# A helical minibinder against EthD

The surface covered by this binder combined an acidic helical stretch, an isoleucine set among its glutamates, and a neighboring loop with a proline. It belonged to the ethyl tert-butyl ether degradation protein EthD from Pseudomonadota. Every structure and binding effect described here was predicted by computation, and none was measured.

Target sequence: MFIRCAFFQGNVKPGMEDAFNRYIRDNLVPLWTRFPGAQEVRVLRQVESDVADPHFGMVLSVRYPSREAIEIALASEVRMKSKEVSKDMIAMFDGTVFHTVFSADEYALPTD

Starting binder, 69 residues: SPTEEQKREVAREAESHLRTVEKSLARYYKEAREAGVSEEEAAESVRKFYRKAMAVILRIVKRKLKALQ

Here is the predicted structure of the unmutated complex.
């Protein structure tokens, strides 16, 4: 399986944390969960790290069955709309955004 | 050169991608109409993005068949 992440390296602007979180919940999550082929959407917040840098104010994680499914999703109407809508979220953020695609293996936990 | 079985597998994958696109665009159309987008405007958007998706699927098919040479 494959996971495409958007890493928001930096910090939400001072005093804008609640507005940032509400904007994501109300305006972006409804779009991100509609990406064609998406199997799981996770919105991650960094709560701690053992290093000072990098700091990730947010990570968007979307799971897909194949890299080809990602290509199709990135050409979709909902993806184009999410880029337009995301401008107001990015305006509340001090930092950079980059994307990484991971191949992922899933392993069962031992049972007793 | 790809075998007939390999060609059929690529075609099945392309059909699966197309069904995913069709479901997504059907949901877009329904939600757009519920939000007050006109029938004509919503249908034009569906046709536009259906064509874009088909272009991506065909590029994927070409790439996979080339890799099987």
């Amino acid at each position: 399986m494959f996971i495409r992440c958007a890493f928001f390296q930096g910090n939400v602007k001072p005093g804008m944390e609640d507005a940032f979180n509400r904007y994501i919940r109300d305006n972006l999550v409804p779009l991100w969960t509609r990406f064609p082929g998406a199997q799981e959407v996770r919105v991650l917040r960094q709560v701690e790290s053992d290093v000072a840098d990098p700091h990730f104010g947010m990570v968007l994680s979307v799971r897909y069955p194949s890299r080809e499914a990602i290509e199709i999703a990135l050409a979709s109407e909902v993806r184009m709309k999410s880029k337009e809508v995301s401008k107001d979220m990015i305006a509340m953020f001090d930092g950079t955004v980059f994307h990484t695609v991971f191949s992922a293996d899933e392993y069962a936990l031992p049972t007793d | 050169s790809p075998t007939e079985e390999q060609k059929r597998e690529v075609a099945r994958e392309a059909e699966s991608h197309l069904r995913t696109v069709e479901k997504s665009l059907a949901r877009y159309y329904k939600e757009a109409r519920e939000a007050g987008v006109s029938e004509e405007e919503a249908a034009e958007s569906v046709r536009k993005f259906y064509r874009k998706a088909m272009a991506v699927i065909l590029r994927i098919v070409k790439r996979k068949l080339k890799a099987l040479q």

The binder's first helix ran past target Arg34 and Pro36, while its second lay along target Glu68, Glu71 and Ile72 and reached Ser76, Glu77 and Met80. Each step mutated the best design so far and was compared with it. Mutations were carried forward only where stated.

## 1. Positions 49, 56 and 63

Mutating phenylalanine 49 to asparagine, valine 56 to tyrosine and arginine 63 to asparagine was predicted to destabilize the complex severely. The original second-helix residues had touched target Ser76, Glu77 and Met80, covered Ile72, and formed a salt bridge with Glu71, respectively. No reliable placement emerged, perhaps because so much of that helix's contact surface changed together.

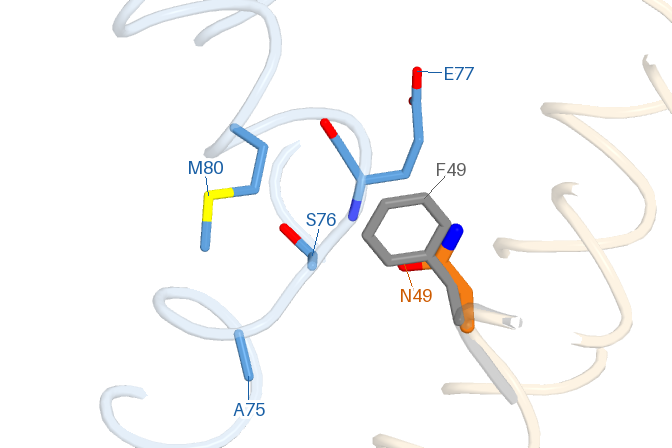
Phenylalanine 49 to asparagine, overlaid on the earlier pose near target Glu77 and Met80, with the old side chain gray, the new orange and target residues blue. Dashes in these pictures mark polar contacts in a single prediction; a bond that most other predictions lack is treated as absent in the text.

## 2. Positions 59 and 60

With arginine 59 to glutamine and isoleucine 60 to valine, computed binding went down sharply. Binder Arg59 had only grazed target Glu71, and glutamine made no lasting contact. The shorter Val60 kept target Glu68 but lost Ile72, so reduced nonpolar packing was a possible cause.

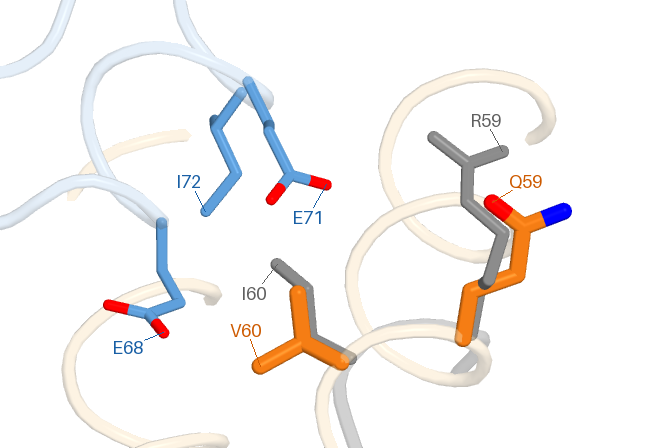
Isoleucine 60 to valine and arginine 59 to glutamine, beside target Glu68, Glu71 and Ile72.

## 3. Positions 27, 49 and 60

Arginine 27 to serine, phenylalanine 49 to leucine and isoleucine 60 to alanine together scored far below the start. Each shrank a contacting side chain, probably thinning the packing around target Arg34, Glu77 and Ile72. The pose was too uncertain to show new contacts.

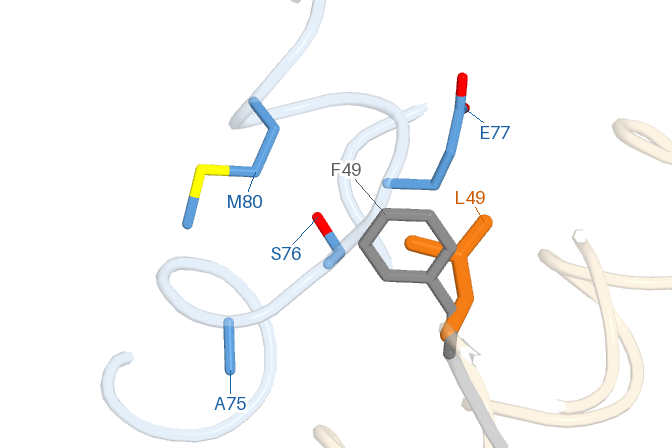
Phenylalanine 49 to leucine, overlaid on the earlier pose near target Ser76, Glu77 and Met80.

## 4. Positions 24, 31 and 49

Changing serine 24 to tyrosine, glutamate 31 to methionine and phenylalanine 49 to leucine was predicted to be very harmful. Binder Tyr24 gained a hydrogen bond to the backbone of target Val78, but neutral Met31 could not keep the salt bridge to target Arg34. Binder Leu49 lost target Ser76 and Met80, and binder Ile57 left target Ile72. These losses apparently outweighed the gain.

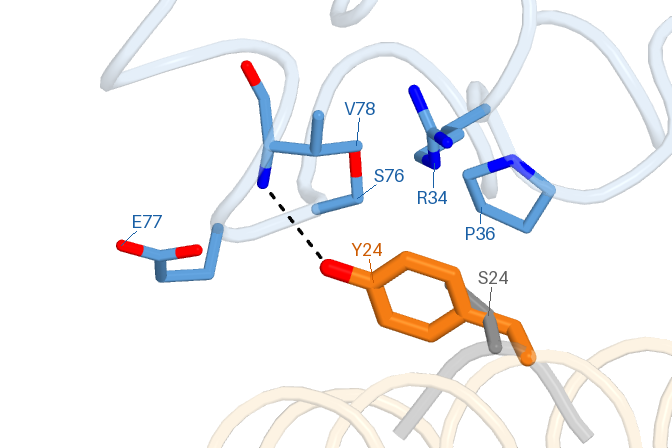
Serine 24 to tyrosine, near target Pro36 and Val78.

## 5. Positions 28 and 49

Tyrosine 28 to histidine and phenylalanine 49 to tryptophan were jointly predicted to stabilize the complex, and both were kept. Their partners stayed the same: target Glu77 for His28, and target Ser76, Glu77 and Met80 for Trp49. The broader indole may have covered that patch better, although neither mutation was tested alone.

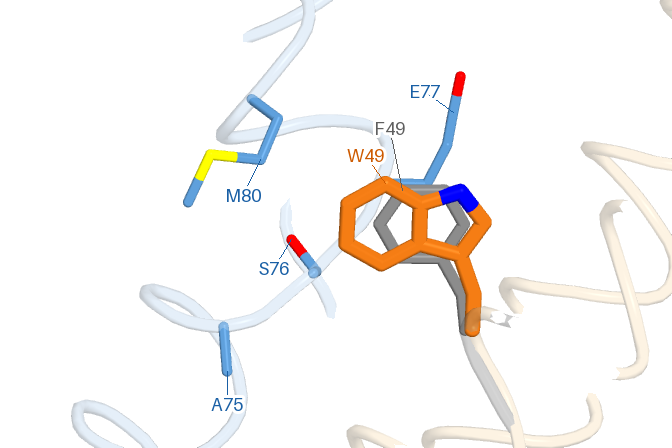
Phenylalanine 49 to tryptophan, beside target Ser76, Glu77 and Met80.

## 6. Positions 17 and 50

Histidine 17 to leucine with tyrosine 50 to phenylalanine scored far below the best design so far. Leu17 added target Ala69 to Glu68 and Ile72, while position 50 had no steady partner before or after. Elsewhere, binder His28 and Trp49 both lost target Glu77, and Trp49 met target Pro36 and Ile72. This suggested a shifted interface, which either mutation could have caused.

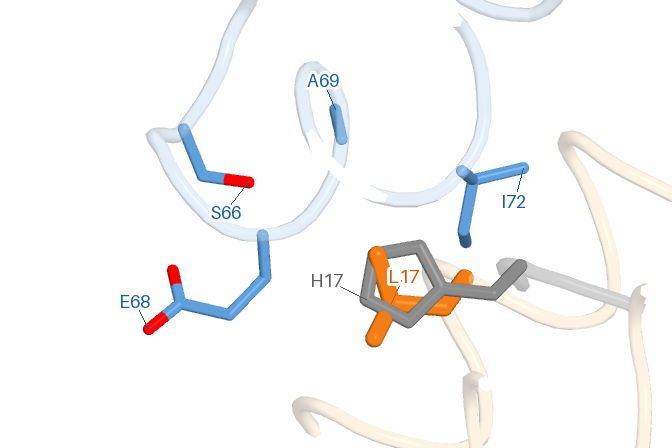
Histidine 17 to leucine, near target Glu68, Ala69 and Ile72.

## 7. Positions 20 and 31

After threonine 20 to isoleucine and glutamate 31 to aspartate, computed binding went down. Ile20 extended its packing from target Pro36 to Gly37, and Asp31 preserved the salt bridge with target Arg34, so local contacts did not explain the decline. Farther away, binder Trp49 traded target Glu77 and Met80 for Ile72 and Ala75, and binder Ile57 lost target Ile72.

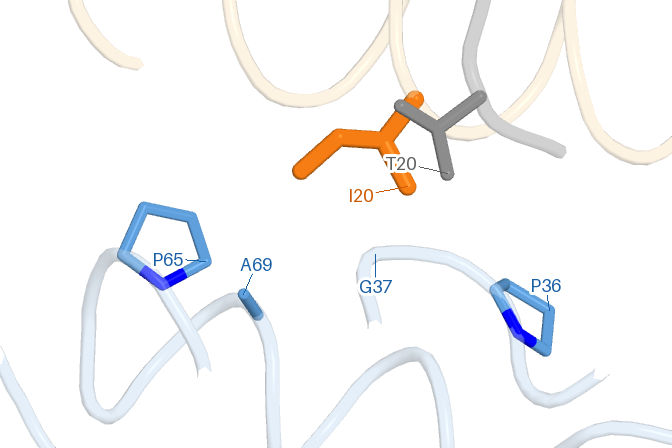
Threonine 20 to isoleucine, beside target Pro36 and Gly37.

## 8. Positions 63 and 64

Mutating arginine 63 to glycine and lysine 64 to tyrosine was predicted to destabilize the complex greatly, leaving no dependable pose. The step removed positive charges facing target Glu71 and Glu68, including the salt bridge to Glu71. Glycine may also have loosened the helix.

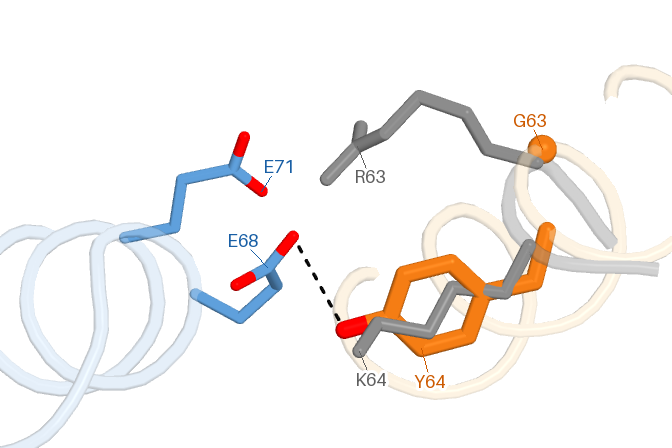
Arginine 63 to glycine and lysine 64 to tyrosine, near target Glu68 and Glu71.

## 9. Positions 17, 60 and 64

The combination of histidine 17 to methionine, isoleucine 60 to tyrosine and lysine 64 to arginine was predicted to be very harmful. All three original residues had rested against target Glu68, so larger replacements might have crowded that spot. The binder could not be placed well enough to tell.

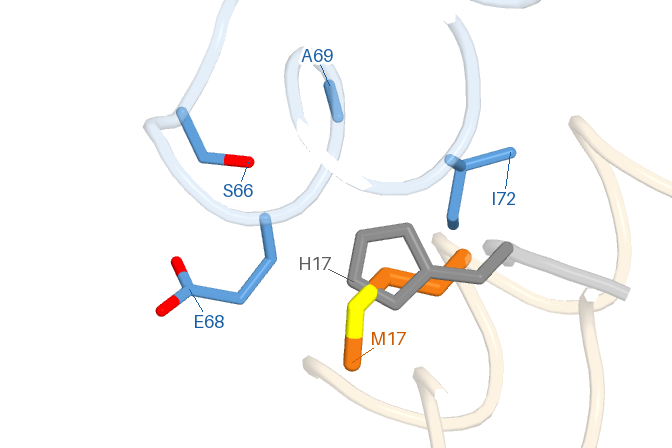
Histidine 17 to methionine, near target Glu68 and Ile72.

## 10. Positions 57 and 60

Isoleucine 57 to threonine and isoleucine 60 to leucine sent computed binding steeply down. Both isoleucines had pressed against target Ile72, and the variant had no trustworthy pose. Added polarity at one position or altered branching at the other may have spoiled this small hydrophobic cluster.

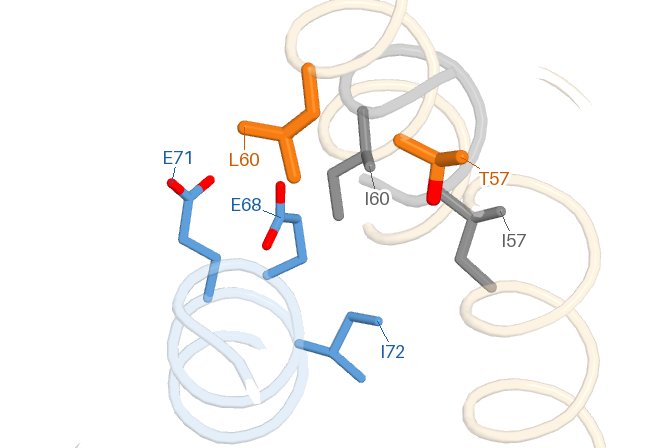
Isoleucine 57 to threonine and isoleucine 60 to leucine, by target Glu68, Glu71 and Ile72.

## 11. Positions 20 and 63

Threonine 20 to tryptophan with arginine 63 to lysine scored below the best design so far. Trp20 spread beyond target Pro36 to Gly37 and Pro65, but Lys63 lost the salt bridge to target Glu71. Positive charge alone did not preserve that pairing, possibly because it needed arginine's reach and broad head group.

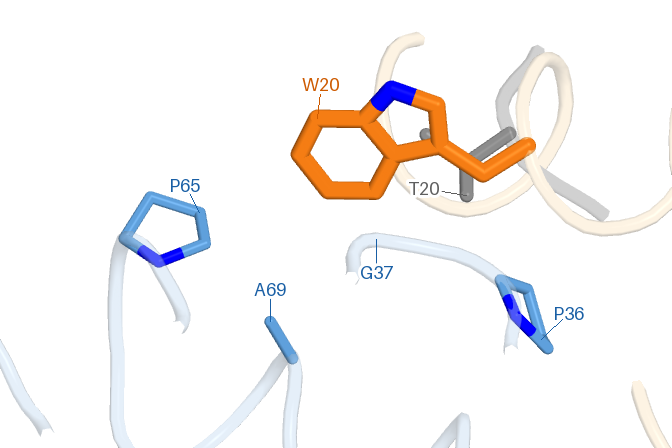
Threonine 20 to tryptophan, near target Pro36, Gly37 and Pro65.

## 12. Positions 27, 49 and 60

Arginine 27 to glutamine, tryptophan 49 to asparagine and isoleucine 60 to tyrosine were together predicted to destabilize the complex severely. Glutamine removed a like charge near target Arg34. Any relief was presumably overwhelmed by losing the ring over target Glu77 or adding bulk near Glu71, though the new contacts remained unresolved.

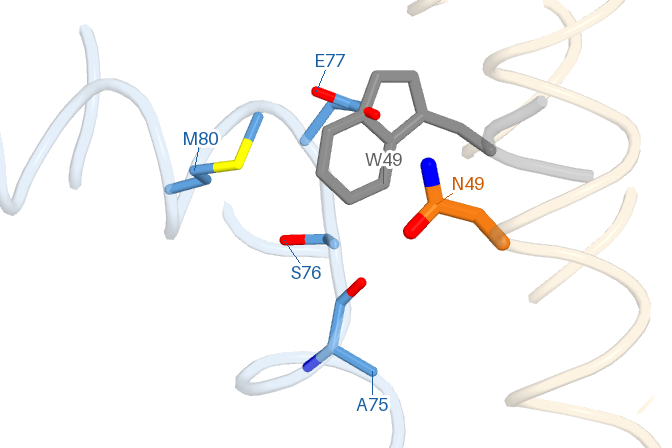
Tryptophan 49 to asparagine, near target Ser76, Glu77 and Met80.

## 13. Positions 24, 31 and 53

With serine 24 to histidine, glutamate 31 to aspartate and alanine 53 to leucine, computed binding went up, and all three were carried forward. Ser24 had touched only target Pro36. His24 also packed against target Glu77 and Val78 and hydrogen-bonded to Glu77 and the Arg34 backbone, a bridging role suited to a ring with two nitrogens.

Leu53 reached target Ala75 and Ser76, where alanine had made no steady contact. Asp31 retained the salt bridge with target Arg34, while binder Trp49 lost target Met80. The added contacts at 24 and 53 were plausible sources of the gain, but could not be separated.

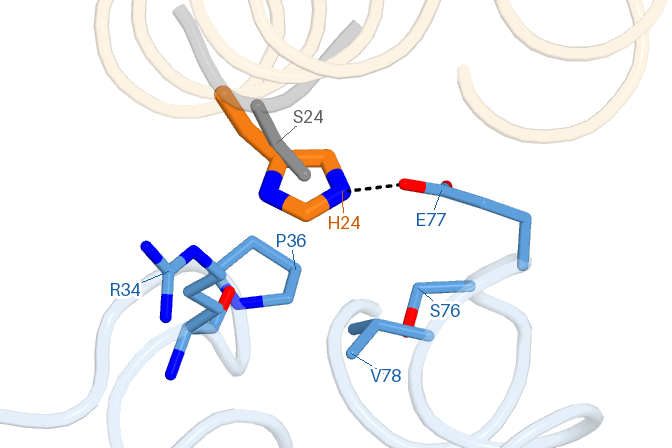
Serine 24 to histidine, among target Arg34, Pro36, Glu77 and Val78.

## 14. Positions 53 and 60

Changing leucine 53 to tyrosine and isoleucine 60 to tyrosine was predicted to be highly harmful. The aliphatic residues had fitted against target Ala75 and Ser76 and against Glu68, Glu71 and Ile72, respectively. Two rigid rings may have been too bulky there, and no convincing arrangement was found.

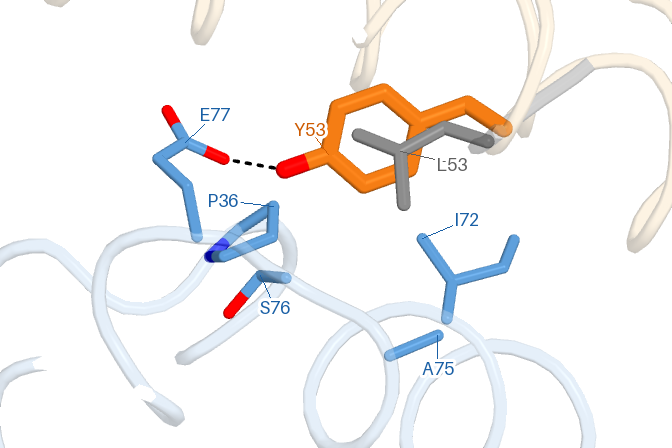
Leucine 53 to tyrosine, near target Ile72, Ala75 and Ser76.

## 15. Positions 17 and 64

Histidine 17 to aspartate with lysine 64 to phenylalanine scored far below the best design so far. Both original residues had contacted target Glu68, the lysine through a salt bridge. Removing that positive charge and adding a negative one probably favored repulsion, although the pose was unreliable.

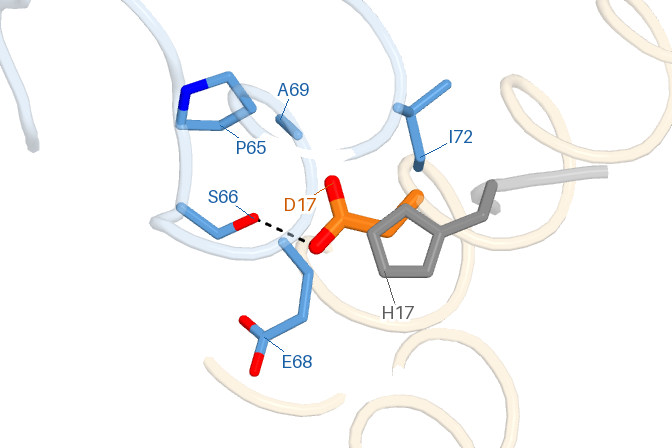
Histidine 17 to aspartate, near target Glu68 and Ile72.

## 16. Positions 49 and 60

Following tryptophan 49 to asparagine and isoleucine 60 to lysine, computed binding went far down and the binder's placement became uncertain. Lysine might have complemented target Glu68 and Glu71, but polar replacements likely sacrificed packing there and at target Ser76 and Glu77.

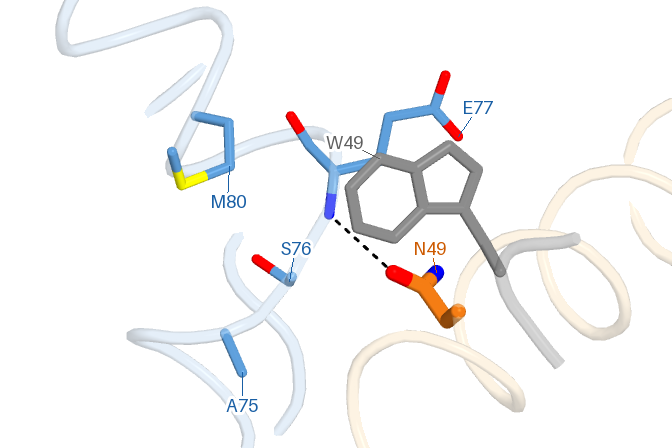
Tryptophan 49 to asparagine, beside target Ser76 and Glu77.

## 17. Positions 53, 56 and 60

Mutating leucine 53 to tyrosine, valine 56 to leucine and isoleucine 60 to asparagine was predicted to destabilize the complex greatly. Tyr53 left target Ala75 for Ile72 and hydrogen-bonded to Glu77, while binder Leu56 kept valine's partners. Asn60 lost target Ile72 and hydrogen-bonded to Glu71. The new polar bonds, which must compete with water, may have been poor compensation for aliphatic packing.

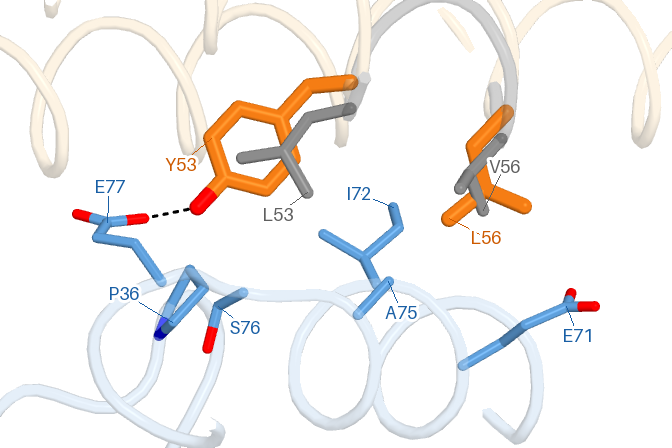
Leucine 53 to tyrosine and valine 56 to leucine, near target Glu71, Ile72 and Glu77.

## 18. Positions 17 and 20

Histidine 17 to leucine with threonine 20 to isoleucine was predicted to be helpful, and both were kept. Leu17 held target Glu68 and exchanged Ile72 for Ala69, while Ile20 added target Gly37 to Pro36. Nonpolar side chains plausibly suited these small target residues, even though binder Ile60 lost target Ile72. Both mutations had appeared in lower-scoring variants, in steps 6 and 7, so the accompanying mutations or the background seemed to matter.

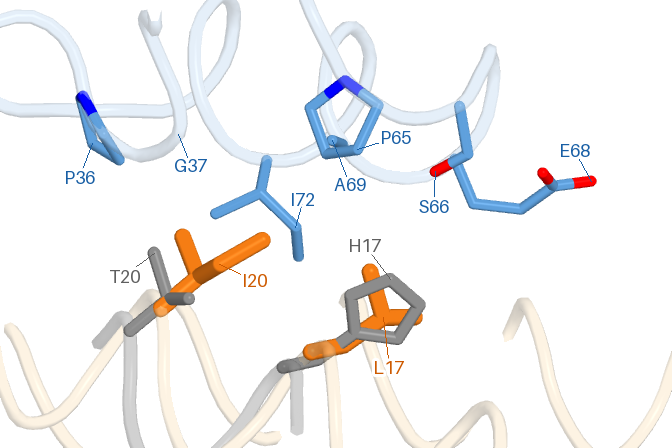
Histidine 17 to leucine and threonine 20 to isoleucine, near target Pro36, Gly37, Glu68 and Ala69.

## 19. Positions 17 and 24

Reverting leucine 17 to histidine and histidine 24 to serine scored far below the best design so far. Binder His17 and Ile60 regained target Ile72, but Ser24 touched only target Pro36, losing both hydrogen bonds and the packing against Glu77 and Val78. This supported a role for binder His24 without isolating it.

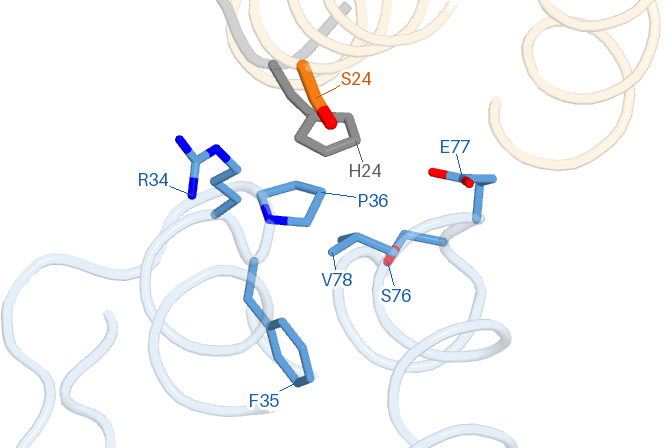
Histidine 24 to serine, near target Arg34, Pro36, Glu77 and Val78.

## The resulting design

The best design came from step 18 and scored far above the start, with a confidently predicted interface. It carried Leu17, Ile20, His24, His28, Asp31, Trp49 and Leu53.

Final binder: SPTEEQKREVAREAESLLRIVEKHLARHYKDAREAGVSEEEAAESVRKWYRKLMAVILRIVKRKLKALQ

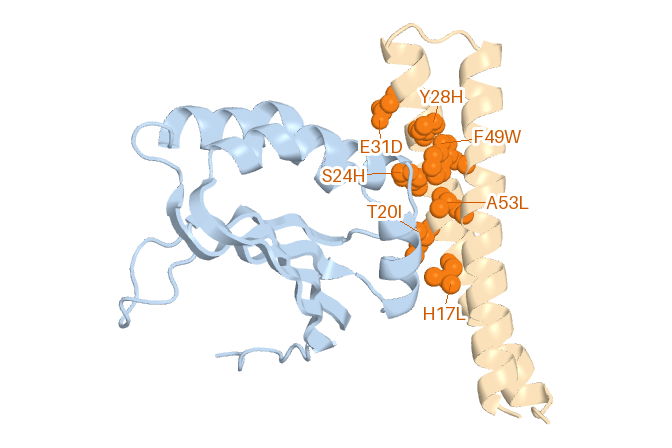
The final complex, with the target pale blue, the binder pale orange and side chains differing from the start as orange spheres.

## What the predictions favored

On the binder's first helix, the predictions favored aliphatic residues together at 17 and 20, against target Ala69, Pro36 and Gly37. Histidines at 24 and 28 supplied hydrogen bonds to target Glu77, and an acid at 31 paired with target Arg34.

On the second helix, they favored a large aromatic at 49 over target Ser76 and Glu77, followed by aliphatic Leu53, Val56 and Ile60. Binder Arg63 and Lys64 complemented target Glu71 and Glu68.

The predictions argued against shrinking position 49, putting tyrosine at 53, giving up the salt bridges or replacing Ile60. Every variant lacking that isoleucine scored far lower, although each also carried other mutations. Extra contacts did not raise computed binding in the variants that also lost a salt bridge.